# Fitting a minibinder to a MarR-type protein

The surface in front of us is mostly helical, a stretch of hydrophobic side chains bordered by lysines and glutamates, with a loop alongside. It belongs to an HTH MarR-type domain-containing protein from Leptospirillum ferrodiazotrophum, and an 88-residue minibinder covers it. Every structure and binding effect we discuss is a computed prediction, with no measurement behind it.

Here is the target: MNSETRQQQRADNLRQHLLRTSRIINTAIVNGLHQDGFTQLKSTHTVLLSHLDLEGSSLTQIAQRAGITKQAMGRLADELAQLKYIKRTRSQTDKREFIITFTKSGLKLMNQSFQIMEVIEKRCADILGDNNFNRLLNSLQSIENKFSDNPEQ

And here is the starting binder: MEKEFDKLMNKFLKIAKKKGFNNYDIFASYLKSAKESFEKAKKSKNAISYRYNYRRSFSFLYELLIKTADDEELFKIALELFKVLEKI

Predicted structure:
Amino acid sequence: MNSETRQQQRADNLRQHLLRTSRIINTAIVNGLHQDGFTQLKSTHTVLLSHLDLEGSSLTQIAQRAGITKQAMGRLADELAQLKYIKRTRSQTDKREFIITFTKSGLKLMNQSFQIMEVIEKRCADILGDNNFNRLLNSLQSIENKFSDNPEQ
Amino acid sequence: MEKEFDKLMNKFLKIAKKKGFNNYDIFASYLKSAKESFEKAKKSKNAISYRYNYRRSFSFLYELLIKTADDEELFKIALELFKVLEKI
Repeated sequence: MNSETRQQQRADNLRQHLLRTSRIINTAIVNGLHQDGFTQLKSTHTVLLSHLDLEGSSLTQIAQRAGITKQAMGRLADELAQLKYIKRTRSQTDKREFIITFTKSGLKLMNQSFQIMEVIEKRCADILGDNNFNRLLNSLQSIENKFSDNPEQ
Repeated sequence: MEKEFDKLMNKFLKIAKKKGFNNYDIFASYLKSAKESFEKAKKSKNAISYRYNYRRSFSFLYELLIKTADDEELFKIALELFKVLEKI
């Protein structure tokens, strides 16, 4: 067994496949959005956008969901606000907290990313076949729901 | 579920008509299209057709959210409609 084969075996595990596949899909979404005129969007901005509720979320909630510090999420929020995809307002109940909401442009961006995801999933289904694609989604969901030591909290 | 969606749709349209929105017919069209797409998804015989029609229903609701972003009352009902479809 040569060095290249041993290196491939270290990279051929569940975590590494999930990381590489997620990066490939995220890159495809951002590239599609660029082609649709959202040219200043960065891949890092998706860290905030994918965890922001349509009715709005606190900056703290978004940071917790994304698994990064509030300070790091605050910088992403500054960039997205400058691009006019989100806005910040001070919380009415905790004046030290900010509430993040989508603007009209942000909602248009999210709607377009939703449509791009449809195209990406059709391509994935073409690669795997319809049945295997559905089994993949169901299997990932089962792991998500059952692997956690505390799945109901 | 269909009854909950219809109730919210009718509530949305009644409020939009009372407020004199110029886009009332467009709102009615989006809501009807979302419901029709969801009904097609329920009747789908394969996963691709299901996902396509299910996602089309959300695209119409996204348009509703965009057009009501400046009206808190209508936006809130549009969010409720979105949440009803997400439970499926």

The binder's third helix lies along the target's Leu107, Asn111, Phe114 and Glu121, while its fourth meets the target's loop residues Leu54 and Glu55. All mutations are in the binder, and residues numbered above 88 always belong to the target. We compare each design with the parent sequence, meaning the best one so far.

## 1. Position 52

We begin with tyrosine 52 to valine, which is predicted to be neutral. In the third helix, Tyr52 rests against the target's Glu118, and the much smaller valine still reaches it. The ring and hydroxyl seem dispensable here. The parent sequence stays.

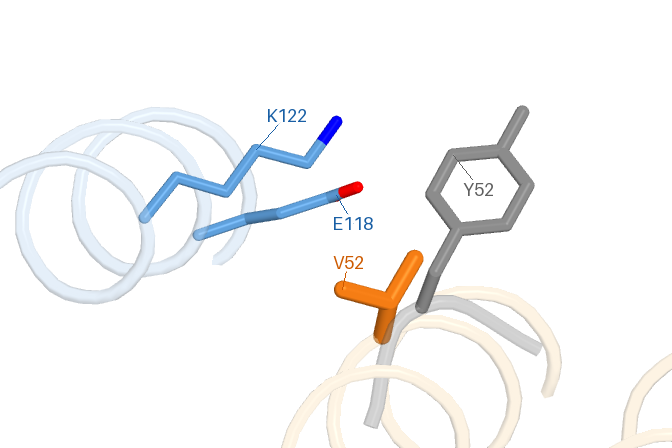
Tyrosine 52 to valine near Glu118 and Lys122, with the old side chain gray, the new one orange and target residues blue. Throughout, dashed lines are the polar contacts of just the one model drawn; the text counts only contacts that most of the models share.

## 2. Position 66

Isoleucine 66 to serine comes out behind in the prediction. Near the end of the third helix, Ile66 lies against the target's Leu107 and Lys108, and with serine the binder cannot be placed reliably. A small polar group probably covers the leucine and the lysine's hydrocarbon stem poorly. We keep isoleucine.

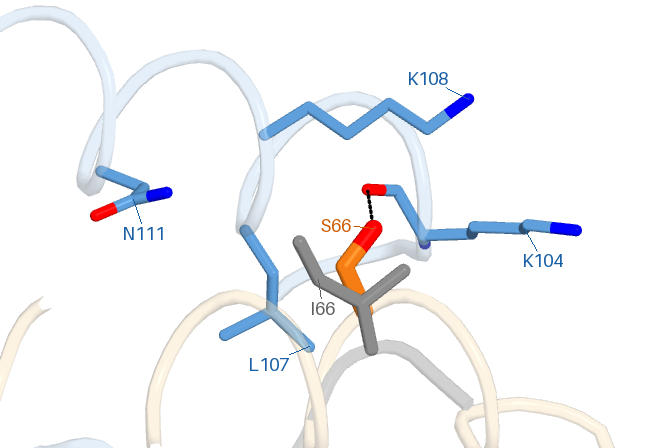
Isoleucine 66 to serine, with the target's Lys104, Leu107, Lys108 and Asn111.

## 3. Position 55

Arginine 55 to glutamine is predicted to be harmless. Arg55, in the third helix, touches the target's Phe114 and Glu118 and forms a salt bridge with Glu121. Glutamine keeps the Phe114 contact and hydrogen-bonds to Glu121, so a positive charge appears optional. With nothing gained, arginine remains.

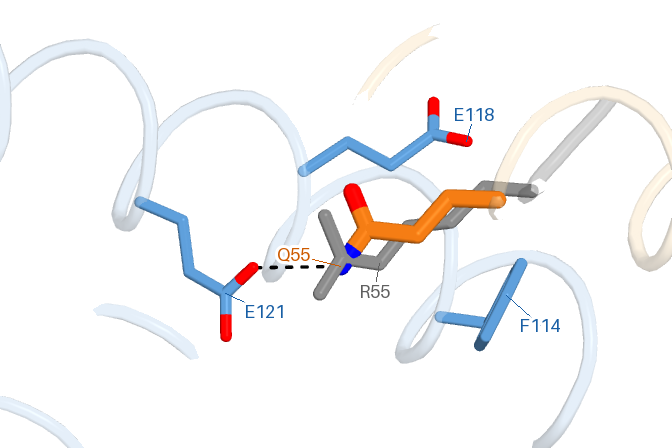
Arginine 55 to glutamine beside the target's Phe114, Glu118 and Glu121.

## 4. Positions 55 and 66

Arginine 55 to threonine, together with isoleucine 66 to leucine, is predicted to be strongly deleterious. The parent's contacts around Glu121 and Leu107 give way to an uncertain binding mode. Threonine is short, and leucine branches differently from isoleucine, but we cannot tell which matters. Neither is kept.

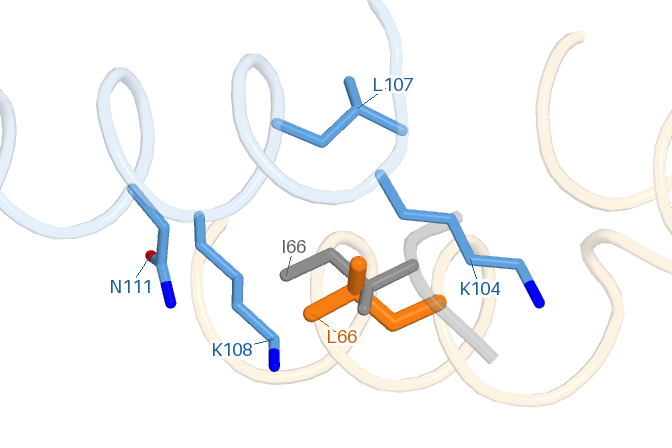
Isoleucine 66 to leucine, with the target's Lys104, Leu107, Lys108 and Asn111.

## 5. Positions 62 and 82

With tyrosine 62 to glutamine and phenylalanine 82 to tryptophan, the design falls far behind in the prediction. Tyr62, in the third helix, lies among the target's Leu54, Met110, Asn111 and Phe114, and Phe82 meets the same leucine from the fourth. No dependable arrangement emerges after the change. Losing one ring could leave a gap, and enlarging the other could cause crowding. We discard both.

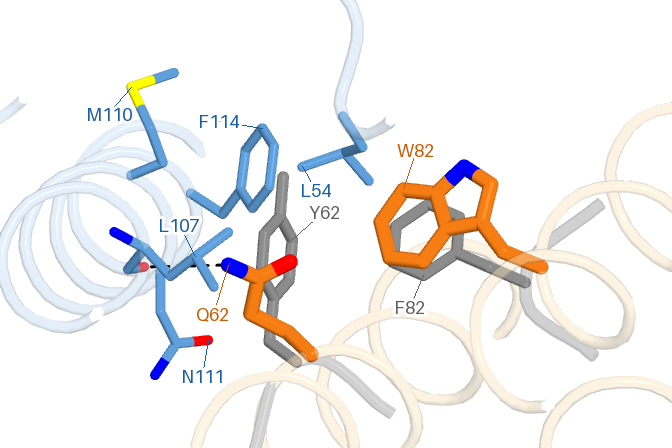
Tyrosine 62 to glutamine and phenylalanine 82 to tryptophan, around the target's Leu54, Met110, Asn111 and Phe114.

## 6. Positions 65 and 82

Leucine 65 to glutamate with phenylalanine 82 to methionine is far inferior by the score. Leu65, in the third helix, only grazes the target's Leu54 and Leu107, while Phe82 sits against that Leu54. The variant has no trustworthy placement. A charge beside leucines may be costly, as may the loss of the rigid ring. The parent sequence stands.

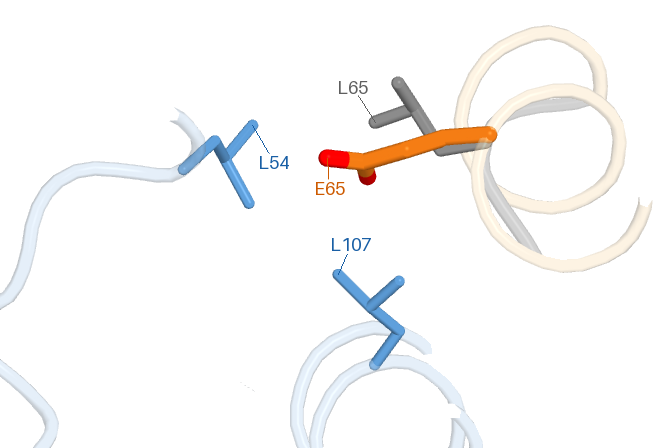
Leucine 65 to glutamate near the target's Leu54 and Leu107, with the variant laid onto the earlier design's pose.

## 7. Position 55

The design with arginine 55 to glutamate is predicted to bind more weakly. Arginine pairs with the target's Glu121 and touches Glu118, whereas the acid leaves the docking uncertain. Since the similarly sized glutamine is tolerated, repulsion from those target glutamates is the likely cause. Arginine stays.

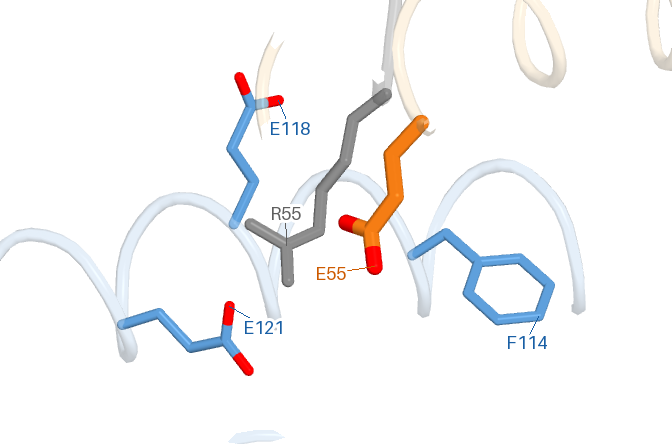
Arginine 55 to glutamate, facing the target's Phe114, Glu118 and Glu121.

## 8. Positions 62 and 69

Tyrosine 62 to threonine plus alanine 69 to glutamate is predicted to be harmful. Ala69, in the loop after the third helix, just brushes the target's Lys104. An acid could in principle pair with that lysine, but the complex is too uncertain to show it. Removing the Tyr62 ring from Met110 and Phe114 is a plausible cause, though not an isolated one. We keep neither.

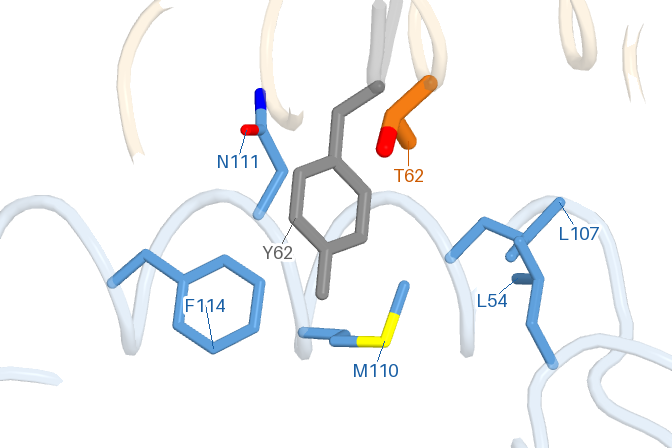
Tyrosine 62 to threonine among the target's Leu54, Leu107, Met110, Asn111 and Phe114.

## 9. Positions 47 and 48

Alanine 47 to valine and isoleucine 48 to phenylalanine together come out level in the prediction. Both sit at the start of the third helix. Valine keeps alanine's contact with the target's Asn134, and phenylalanine exchanges isoleucine's partner, Asp130, for Lys122. This polar edge seems to accept extra bulk without rewarding it, and the parent is unchanged.

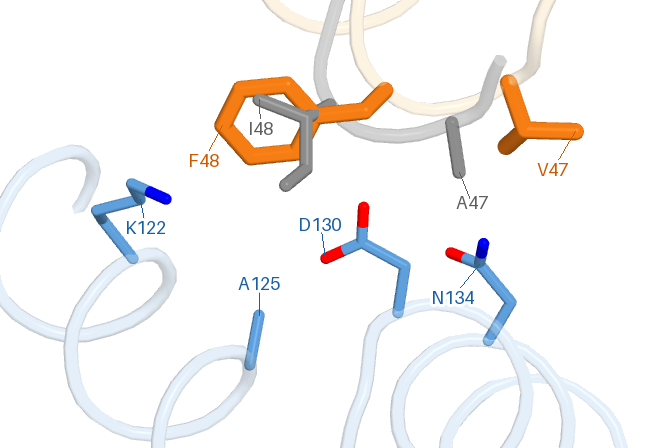
Alanine 47 to valine and isoleucine 48 to phenylalanine, with the target's Lys122, Ala125, Asp130 and Asn134.

## 10. Position 69

Alanine 69 to valine is predicted to be beneficial. Where alanine hardly reaches the target's Lys104, valine settles against both Lys104 and Leu107. Its added methyl groups probably extend the hydrophobic cover that the binder's Ile66 provides nearby. This design becomes the parent sequence.

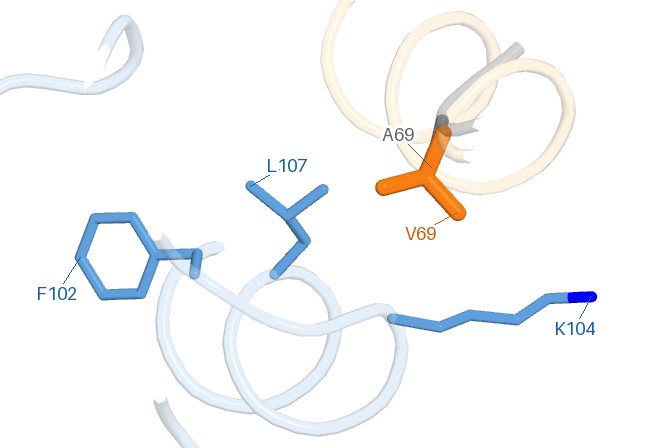
Alanine 69 to valine beside the target's Phe102, Lys104 and Leu107.

## 11. Position 51

Arginine 51 to methionine is inferior by the score. This third-helix arginine forms a salt bridge with the target's Glu121 in the starting model, but in the current parent it lies against Leu137. Methionine touches Leu137 too, so the contacts do not explain the loss. We retain arginine.

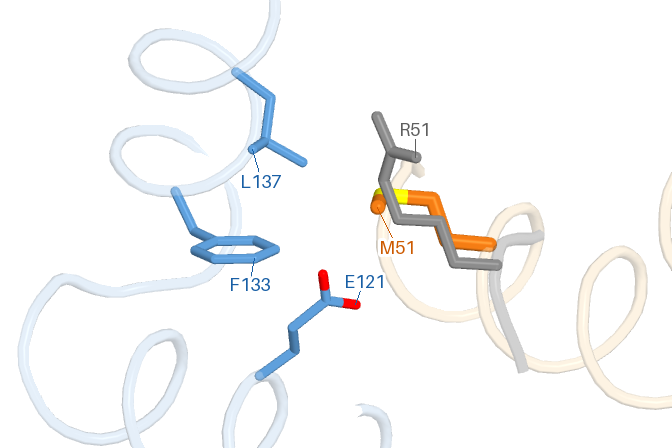
Arginine 51 to methionine, with the target's Glu121, Phe133 and Leu137.

## 12. Positions 47 and 55

The pairing of alanine 47 to tyrosine with arginine 55 to glycine is predicted to be neutral. Tyrosine adds the target's Phe133 and Leu137 to alanine's Asn134 contact. Glycine gives up the Glu121 salt bridge and only skims Phe114 and Glu118. Elsewhere, the binder's Ile48 reaches Lys122 and its Arg51 reaches Glu121, while Tyr52 leaves Glu118. Gains and losses may cancel, and we carry neither mutation forward.

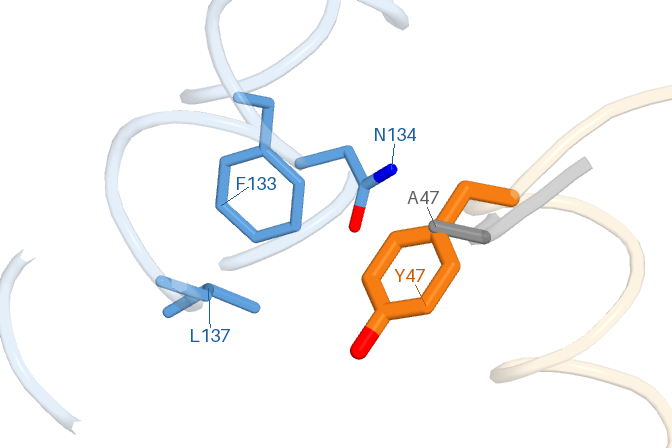
Alanine 47 to tyrosine near the target's Phe133, Asn134 and Leu137.

## 13. Position 58

Phenylalanine 58 to isoleucine leaves predicted binding about the same. From the middle of the third helix, either side chain leans on the target's Phe114. Hydrophobic contact apparently suffices without a second aromatic ring. Phenylalanine stays in the parent.

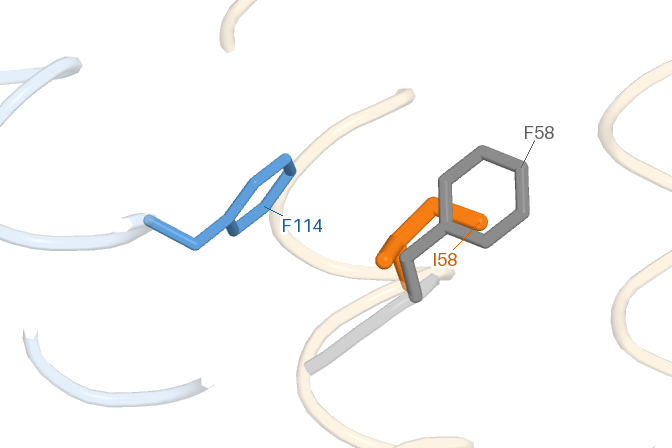
Phenylalanine 58 to isoleucine against the target's Phe114.

## 14. Positions 75 and 79

Phenylalanine 75 to leucine with leucine 79 to lysine is predicted to be very harmful. In the fourth helix, Phe75 covers the target's Leu107, and Leu79 meets its Leu54 and Glu55. Lysine might have suited that glutamate, yet the binder no longer finds a convincing position. The smaller side chain at 75, the charge beside a leucine, or both may be responsible. Both are dropped.

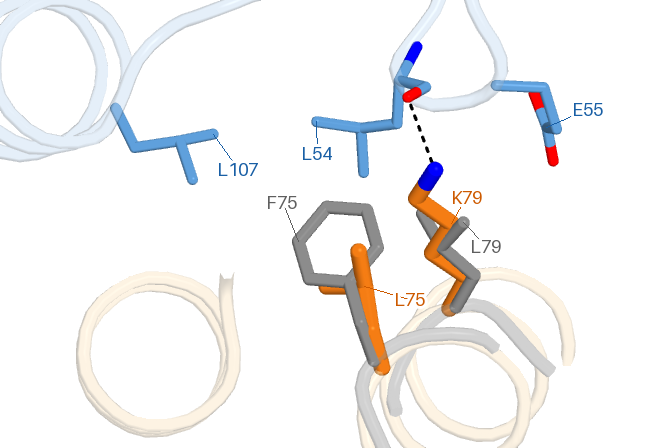
Phenylalanine 75 to leucine and leucine 79 to lysine, with the target's Leu54, Glu55 and Leu107.

## 15. Positions 55 and 58

Arginine 55 to tyrosine alongside phenylalanine 58 to tryptophan comes out behind in the prediction. Tryptophan still touches the target's Phe114, but tyrosine makes no lasting contact in place of arginine's with Phe114 and Glu121. The binder's Tyr62 gains Leu107 and its Leu65 gains the target's Leu54. Meanwhile Tyr52 loses Glu118, and Lys83 loses its salt bridge to the target's Glu55. Perhaps the two large rings compete for room. The parent holds.

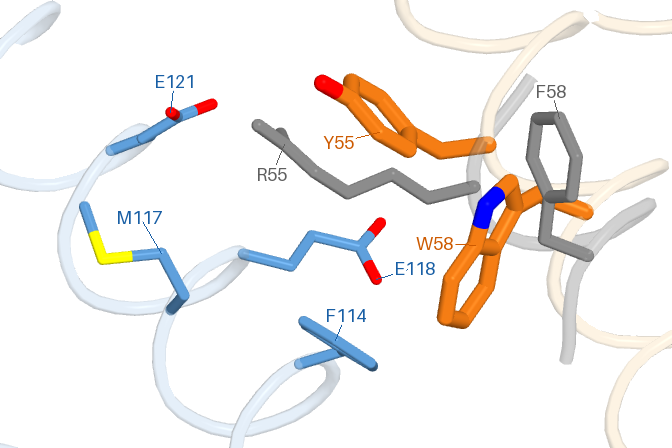
Arginine 55 to tyrosine and phenylalanine 58 to tryptophan, near the target's Phe114, Met117, Glu118 and Glu121.

## 16. Positions 55 and 59

With arginine 55 to tyrosine and serine 59 to histidine, the design is predicted to bind more tightly. Tyrosine now spreads across the target's Phe114, Met117, Glu118 and Glu121, replacing the Glu121 salt bridge with a hydrogen bond. One helical turn along, Ser59 hydrogen-bonds to Gln115 in the parent, whereas histidine rests against Gln115 and bonds to Asn111. The binder's Tyr52 again loses Glu118.

The contrast with the previous design suggests that tyrosine's fit depends on its neighbours, though we cannot divide the credit between these mutations. Both enter the parent sequence.

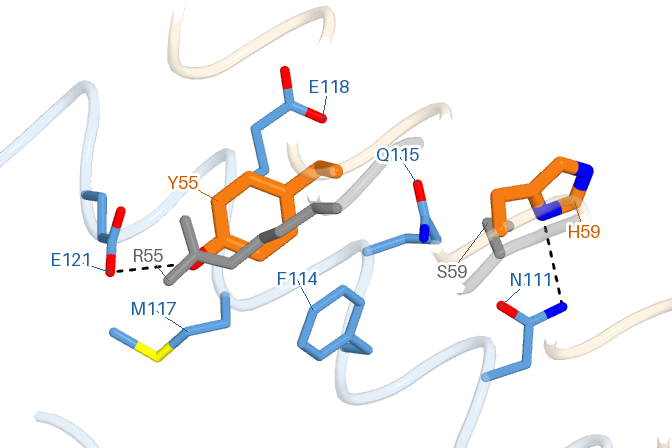
Arginine 55 to tyrosine and serine 59 to histidine, with the target's Asn111, Phe114, Gln115, Met117, Glu118 and Glu121.

## 17. Positions 68 and 79

Threonine 68 to valine with leucine 79 to alanine is superior by the score. Position 68, at the end of the third helix, has no consistent target contact before or after. Ala79 touches the target's Leu54 and Glu55, just as leucine does. Elsewhere, the binder's Arg51 gains Lys122 and its Leu65 gains the target's Leu54. The helices may settle a little differently, but the contacts single out neither mutation. We keep both.

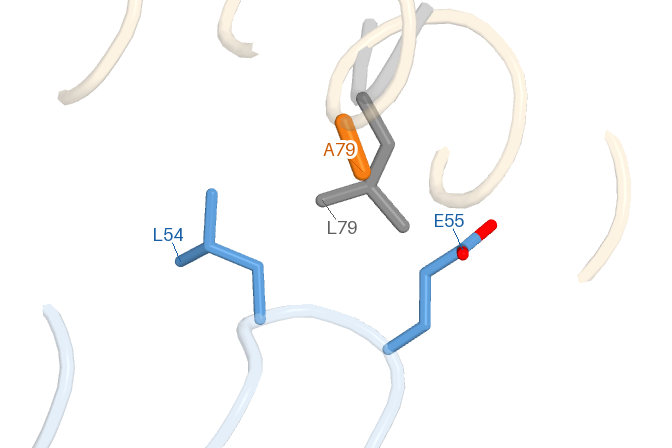
Leucine 79 to alanine beside the target's Leu54 and Glu55.

## What this target wants from a binder

That last design is the best overall, far ahead of the start in the prediction and with a confidently modelled interface. It carries Tyr55, His59, Val68, Val69 and Ala79.

Its sequence is: MEKEFDKLMNKFLKIAKKKGFNNYDIFASYLKSAKESFEKAKKSKNAISYRYNYYRSFHFLYELLIKVVDDEELFKIAAELFKVLEKI

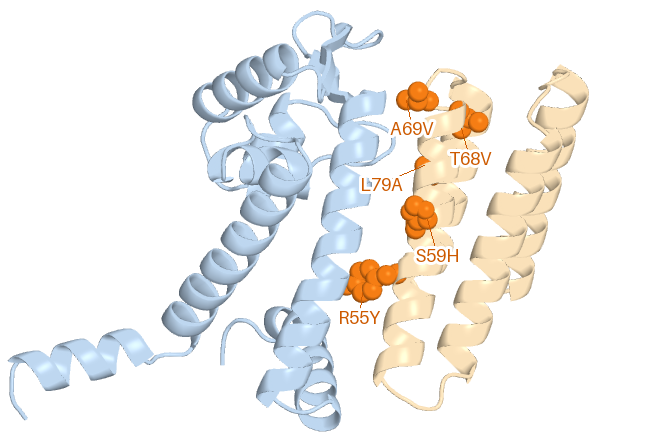
The whole final complex, with the target pale blue, the binder pale orange and side chains that differ from the start as orange spheres.

The predictions favor hydrophobic cover over the target's Leu54, Leu107, Met110 and Phe114. The binder supplies it with Tyr62, Leu65, Ile66, Phe75 and Phe82, extended by valine at 69. Position 58 accepts phenylalanine or isoleucine, and alanine suffices at 79 alongside Val68. Designs replacing residue 62, 65, 75 or 82 all fall behind, although each carries a second mutation.

For the more polar stretch, the predictions favor side chains that combine surface contact with hydrogen bonding: Tyr55 toward the target's Glu121, paired with His59 toward Asn111. The binder's Glu63 also bonds to Asn111, and its Lys83 pairs with the target's Glu55. The binder's Glu80 sits near that same acid, a possible repulsion that remains untested. Arginine is preferred over methionine at 51, while 47, 48 and 52 look tolerant.

What the predictions disfavor most clearly is an acid at binder position 55 and a small polar residue at 66. With less certainty, they also warn against charges at 65 or 79, and against tryptophan at 58 next to Tyr55.